# Swap by swap: a nanobody against ArsR

The target is the regulatory protein ArsR from Gammaproteobacteria.

Target sequence: MSPEKIFRALADETRLRCVVLIQQKGELCVCELTYVLNLAQPKISRHLAILKAANLLQDRREGLWVYYQLHTDLPAWVRQVLQTTVSGVQEVKPFCTDRQNLSLMPNREQIRCTLE

Starting nanobody, numbered sequentially: EVQLVESGGGLVQPGGSLTLSCAASGSTDNIFIMAWYRQAPGKKRELVAGINYTDYTKYMDSVKGRFTISRDNAKNSVYLQMNSLRAEDTAVYYCAAFAFVNRVLGIYWGQGTLVTVSS

Predicted complex (target, then binder):
Amino acid sequence: MSPEKIFRALADETRLRCVVLIQQKGELCVCELTYVLNLAQPKISRHLAILKAANLLQDRREGLWVYYQLHTDLPAWVRQVLQTTVSGVQEVKPFCTDRQNLSLMPNREQIRCTLE
Amino acid sequence: EVQLVESGGGLVQPGGSLTLSCAASGSTDNIFIMAWYRQAPGKKRELVAGINYTDYTKYMDSVKGRFTISRDNAKNSVYLQMNSLRAEDTAVYYCAAFAFVNRVLGIYWGQGTLVTVSS
């Protein structure tokens, strides 16, 4: 895994916000990221695709929902970089606002039940 | 708000085909899923088919292989091609959109279009 490709993928505010939130929550879908980040879906979806292509994220499908998590094959040093990044930005805007919005996120299971 | 306008319902004989259309307007930037539901008299509304923003689809078991959902992002529209129609497909068909509007995830419904399959 190329270090410069990893840091290039992280060198964008939206992508970094997504990765920080996914590290904190474990797994999130685009609708949840839209709620938390207050950004348009097409922008978020484009950035998630870039992170997946960089092998930082992997996805899974559950019905019509697509969820993203950190790639299970990440090297230990990359995991440590991400953990340290989360700690380092927790009081920095917009990351602190994102963390607050995450705590207010609606129950995703209730939303999914409407599609079932 | 998201507004949905359905078209294409009607009377058709068993074995026939219909195409339903649904056009979305208004706050369409954050639509994550568009779907078709149907409701027969005396029954609960049920999901027929859905399509998400990455073109993944889901179908109820009884329509698999007969119905195809598709979308046209440029027109914010979703279509349901219904082939090999049966009497049990008779229902009011509703278009639905799952979207964020003003940071609230909601479900927006069309007015419904009647499909009658009868000889």

All structures and outcomes here are computed predictions, untested by experiment.

## I51L

Q: What happens when the nanobody's Ile51, in CDR2, becomes leucine?

A: Predicted affinity is lower, so the starting design stays. Ile51 only grazes target Leu64, yet the mutant cannot be placed reliably on ArsR. That slight contact doesn't explain the loss.

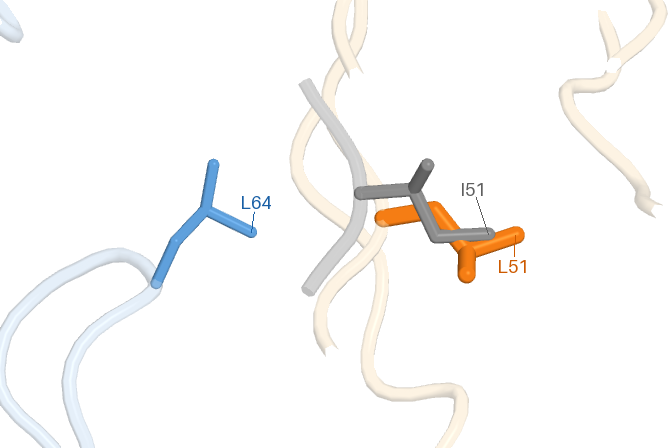
I51L beside target Leu64, with the old side chain gray, the new one orange and the target blue. Only one of the repeated predictions is pictured each time, with dashes for its possible hydrogen bonds; the text goes by what most predictions agree on, which may be fewer bonds.

## G50N/R103W

Q: What about asparagine at 50 in CDR2, with tryptophan at 103 in CDR3?

A: The mutant comes out far behind in the prediction, with no dependable binding pose. Arg103 had touched target Tyr35 and Asn38 and hydrogen-bonded to the former's backbone, while Gly50 brushed target Leu64. Losing that bond or crowding position 50 could be responsible.

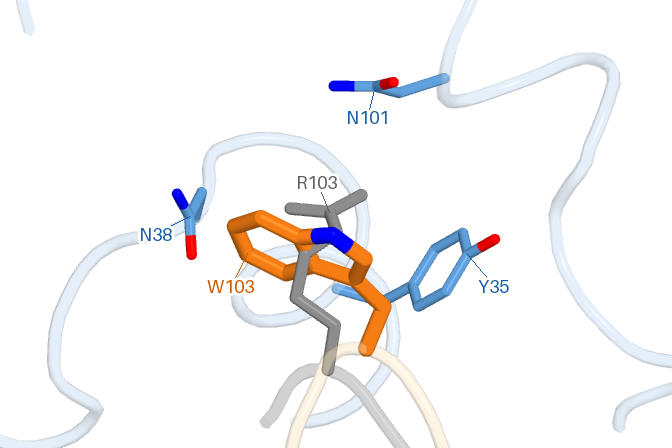
R103W overlaid on the earlier design's pose, near target Tyr35 and Asn38.

## T54L

Q: How does leucine compare with threonine at 54 in CDR2?

A: The predicted effect is positive, and T54L is carried forward. Threonine hardly reaches target Val66, whereas leucine packs against it. A longer, nonpolar side chain probably suits this hydrophobic spot on an ArsR strand.

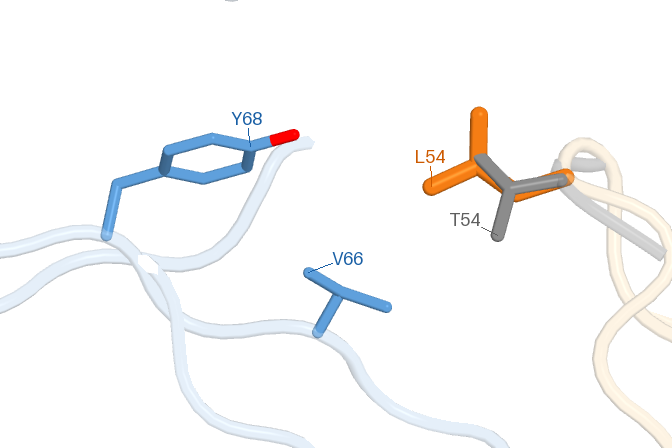
T54L with target Val66 and Tyr68.

## Y53W

Q: Next door, what does tryptophan do in place of Tyr53?

A: Predicted affinity is about the same, so tyrosine stays. Tryptophan keeps the contacts with target Val30 and Gln41, adds target Trp65 and Val66, and hydrogen-bonds to target Ser45. More contacts need not make a better design.

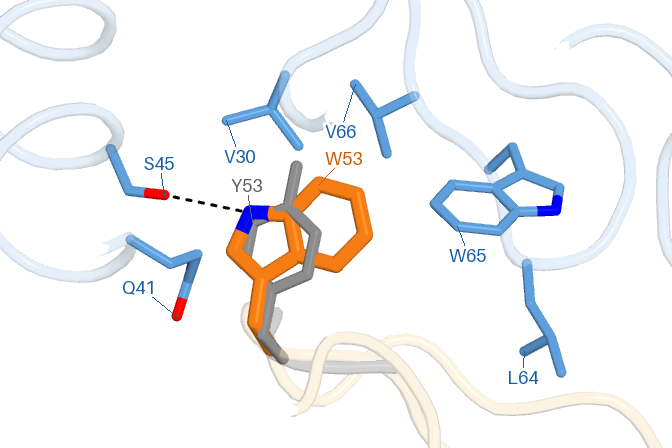
Y53W among target Val30, Gln41, Ser45, Trp65 and Val66.

## I33L/Y53K

Q: What if Tyr53 becomes lysine while Ile33, in CDR1, becomes leucine?

A: This is a far poorer predicted binder than the best design so far, and its placement is uncertain. Ile33 had rested on target Leu64, Trp65 and Leu115, and Tyr53 on target Val30 and Gln41. A flexible, charged lysine may replace a ring poorly, though either swap could be to blame.

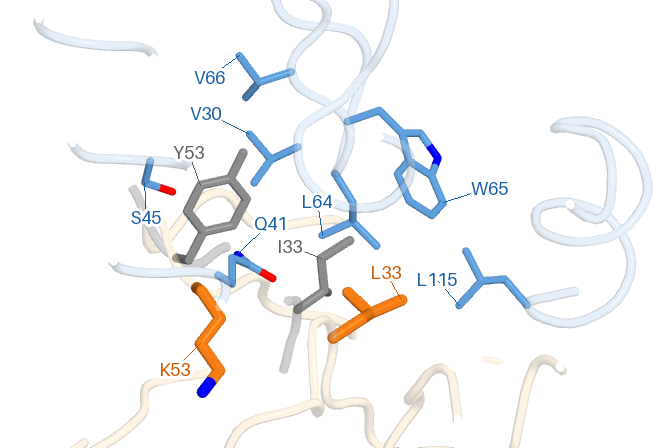
I33L/Y53K with target Val30, Gln41, Leu64, Trp65 and Leu115.

## F98I

Q: How does isoleucine fare in place of Phe98 in CDR3?

A: It comes out ahead in the prediction and joins T54L in the best design so far. Phenylalanine lay against target Thr114 and Leu115; isoleucine meets target Trp65, Ile111 and Leu115. Its branched shape may fit this hydrophobic cluster better. The backbone of binder Leu105 also gains a hydrogen bond to target Asn107.

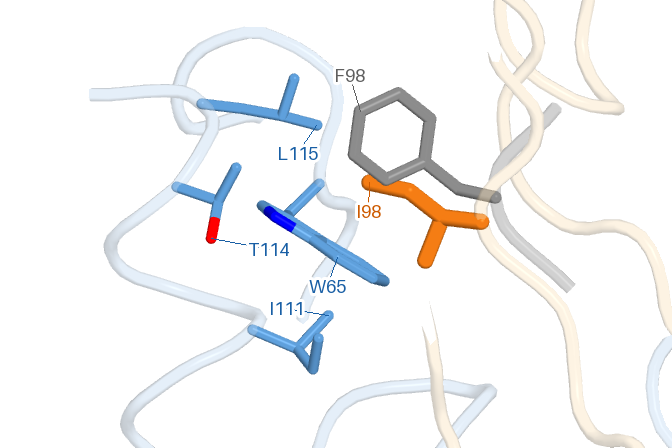
F98I with target Trp65, Ile111, Thr114 and Leu115.

## F100P/L105F

Q: What do proline at 100 and phenylalanine at 105 do to CDR3?

A: Together they are expected to hurt. Phe100 covered target Cys31, Thr34, Tyr35 and Met105, while proline makes no lasting contact. Phe105 keeps target Cys31 and Ile111 and adds target Met105, but loses the bond to target Asn107. Removing the ring at 100 is a plausible cause, though not an isolated one.

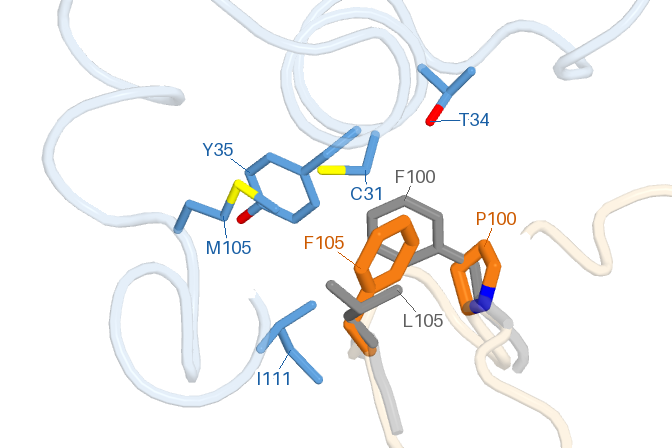
F100P/L105F with target Cys31, Thr34, Tyr35, Met105 and Ile111.

## I107L

Q: Does it matter whether CDR3 position 107 is isoleucine or leucine?

A: The prediction is essentially level, and isoleucine remains. Its packing against target Ile111 and Thr114 fades to a light touch with leucine, suggesting that a close fit here contributes little.

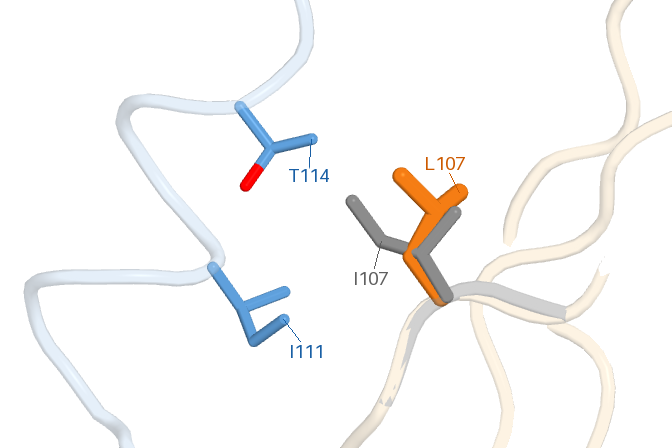
I107L beside target Ile111 and Thr114.

## I33V/L105Y

Q: What comes of pairing valine at 33 with tyrosine at 105?

A: The predicted effect is negative. Valine keeps isoleucine's partners, but Tyr105 holds only target Ile111, giving up target Cys31 and the bond to target Asn107. That points toward position 105, although the smaller valine could contribute.

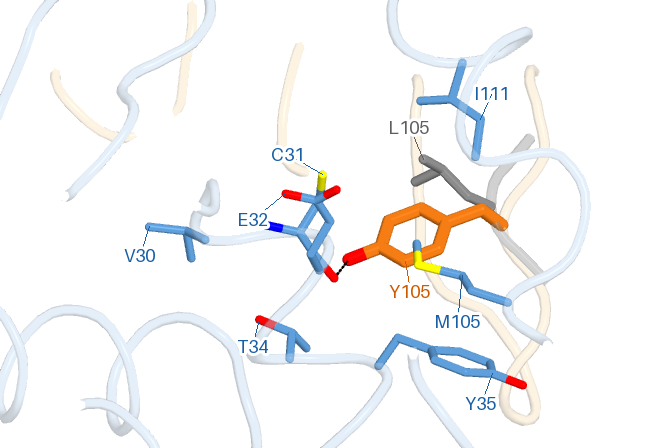
L105Y with target Cys31, Thr34, Tyr35, Met105 and Ile111.

## I31L/F32R

Q: How does CDR1 respond to leucine at 31 and arginine at 32?

A: Predicted affinity is far lower, and no convincing complex emerges. Ile31 only skimmed target Gln41, but Phe32 sat against target Val30, Cys31, Thr34 and Gln41. Pressing a charge into that uncharged patch is likely costly.

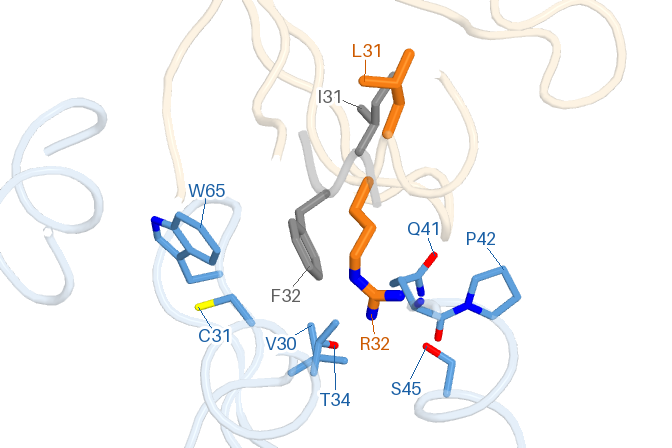
I31L/F32R overlaid on the earlier design's pose, near target Val30, Cys31, Thr34 and Gln41.

## F32I

Q: And isoleucine at 32, on its own?

A: The mutant is a poorer predicted binder. Isoleucine touches target Gln41 and Trp65 but loses target Val30, Cys31 and Thr34. Being hydrophobic seems insufficient here without the ring's reach.

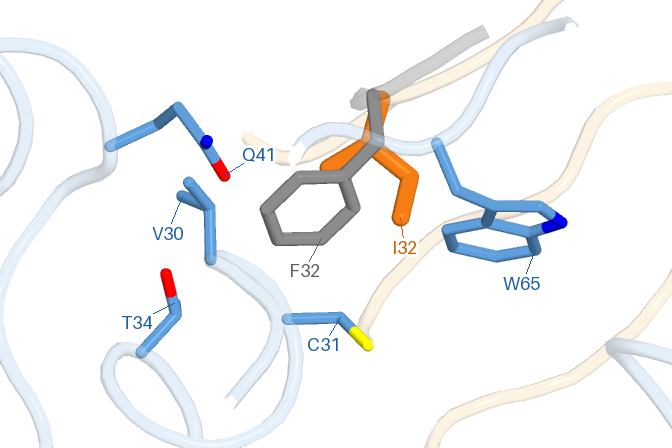
F32I with target Val30, Cys31, Thr34, Gln41 and Trp65.

## R103Y

Q: What follows when Arg103 becomes tyrosine?

A: The swap is expected to hurt. Arginine hydrogen-bonds to target Asn38 and the backbone of target Tyr35, while tyrosine scarcely meets either. A rigid ring probably cannot follow arginine's path to these polar groups.

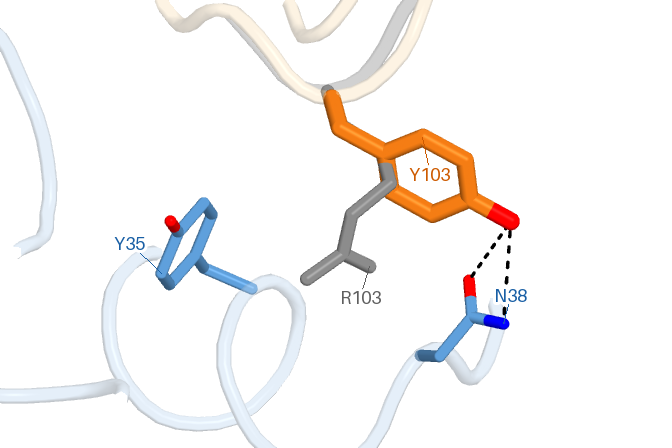
R103Y beside target Tyr35 and Asn38.

## K58E

Q: What does reversing the charge at 58 in CDR2 do?

A: The predicted effect is roughly neutral, so lysine stays. Glutamate keeps the contact with target Leu64, adds target Gly63 and forms a salt bridge with target Arg61. The cost of stripping water from the charges may cancel the gain.

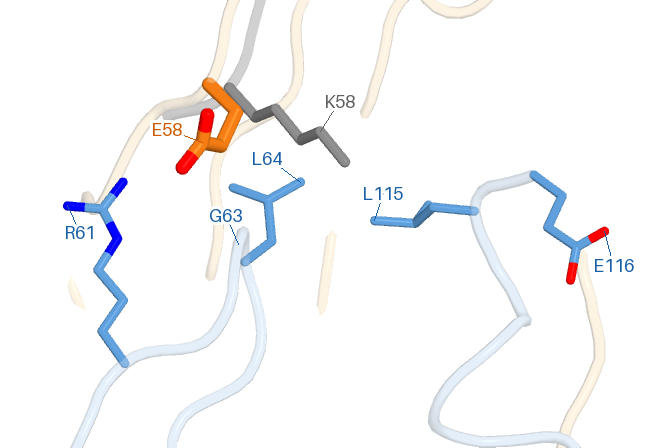
K58E with target Arg61, Gly63 and Leu64.

## L105E

Q: How does glutamate do at binder position 105?

A: It comes out behind in the prediction. Glutamate forms a salt bridge with target Arg108 but loses target Cys31 and the bond to target Asn107. The binder's Phe100 and Arg103 also lose packing against target Thr34 and Tyr35, respectively. The charge pair apparently cannot repay a looser fit along this helix.

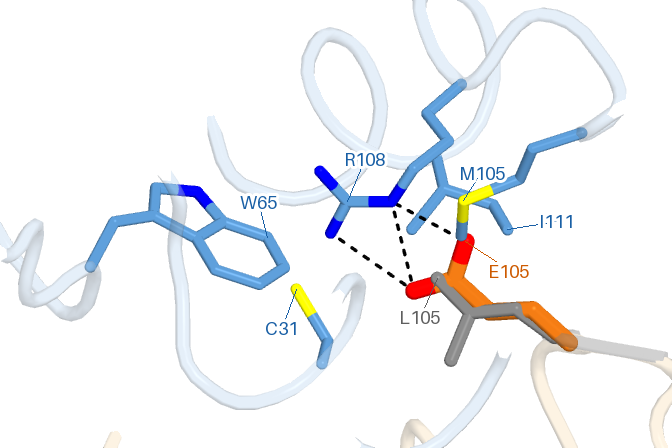
L105E with target Cys31, Arg108 and Ile111.

## I33W/L105F

Q: What about tryptophan at 33 with phenylalanine at 105?

A: Predicted affinity is higher, and both swaps are kept. Trp33 retains target Leu64, Trp65 and Leu115. Phe105 loses the bond to target Asn107 but spans target Cys31, Thr34, Trp65 and Ile111. Nearby, binder Phe32 and Phe100 leave target Cys31, and Phe32 gains target Ile44. The larger rings may fill the interface better, but neither can be credited alone.

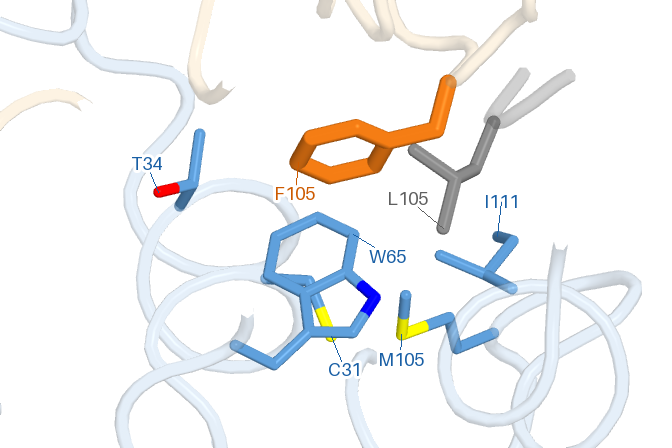
L105F with target Cys31, Thr34, Trp65 and Ile111.

## G50F/L54V

Q: What happens in CDR2 with phenylalanine at 50 and valine at 54?

A: The predicted effect is strongly negative. Phe50 packs against target Leu64, but binder Asn52 loses its hydrogen bond to that residue's backbone, and valine barely reaches target Val66. Binder Phe32 and Trp33 also lose target Val30 and Trp65, respectively. Bulk at 50 may displace its neighbors while the shorter valine gives up useful packing.

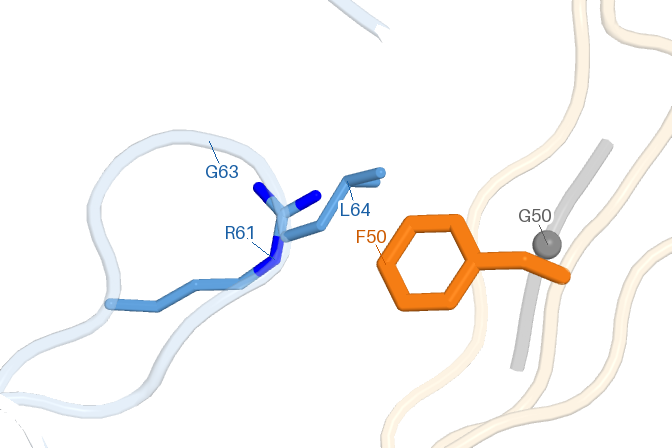
G50F with target Arg61, Gly63 and Leu64.

## The resulting design

The best design overall is I33W/T54L/F98I/L105F, a far better predicted binder than the start. Its interface is modelled with moderate confidence.

Final sequence: EVQLVESGGGLVQPGGSLTLSCAASGSTDNIFWMAWYRQAPGKKRELVAGINYLDYTKYMDSVKGRFTISRDNAKNSVYLQMNSLRAEDTAVYYCAAIAFVNRVFGIYWGQGTLVTVSS

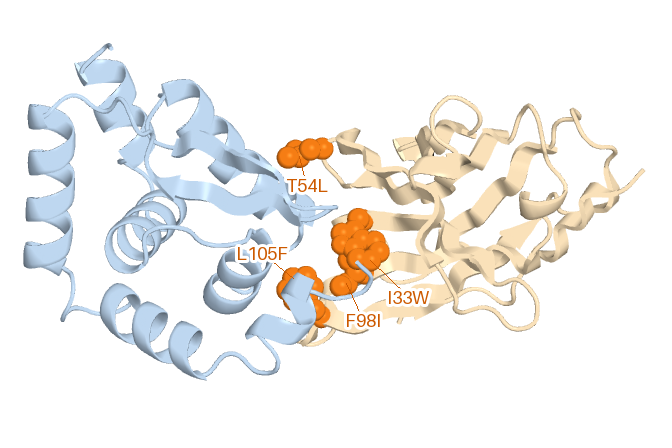
The final complex, with ArsR pale blue, the nanobody pale orange and side chains that differ from the start as orange spheres.

## What ArsR wants from a binder

The predictions favor well-fitted hydrophobic side chains. Binder Phe32 covers target Val30, Thr34 and Gln41, and Phe100 lies against target Thr34 and Tyr35. Around target Trp65, they favor isoleucine over phenylalanine at 98, along with Trp33 and Phe105 as a pair. Leucine at 54 reaches target Val66, and either tyrosine or tryptophan serves at 53.

Among polar residues, binder Asn52 and Thr57 hydrogen-bond to target Leu64 and Arg61, respectively, and arginine is preferred to tyrosine at 103. Binder positions 58 and 107 tolerate the swaps tried.

The predictions argue against removing the ring at 32 or trading packing at 105 for a salt bridge. Less certainly, because the evidence comes from paired swaps, they favor keeping glycine at 50, avoiding proline at 100 and leaving positive charge out of 32 and 53.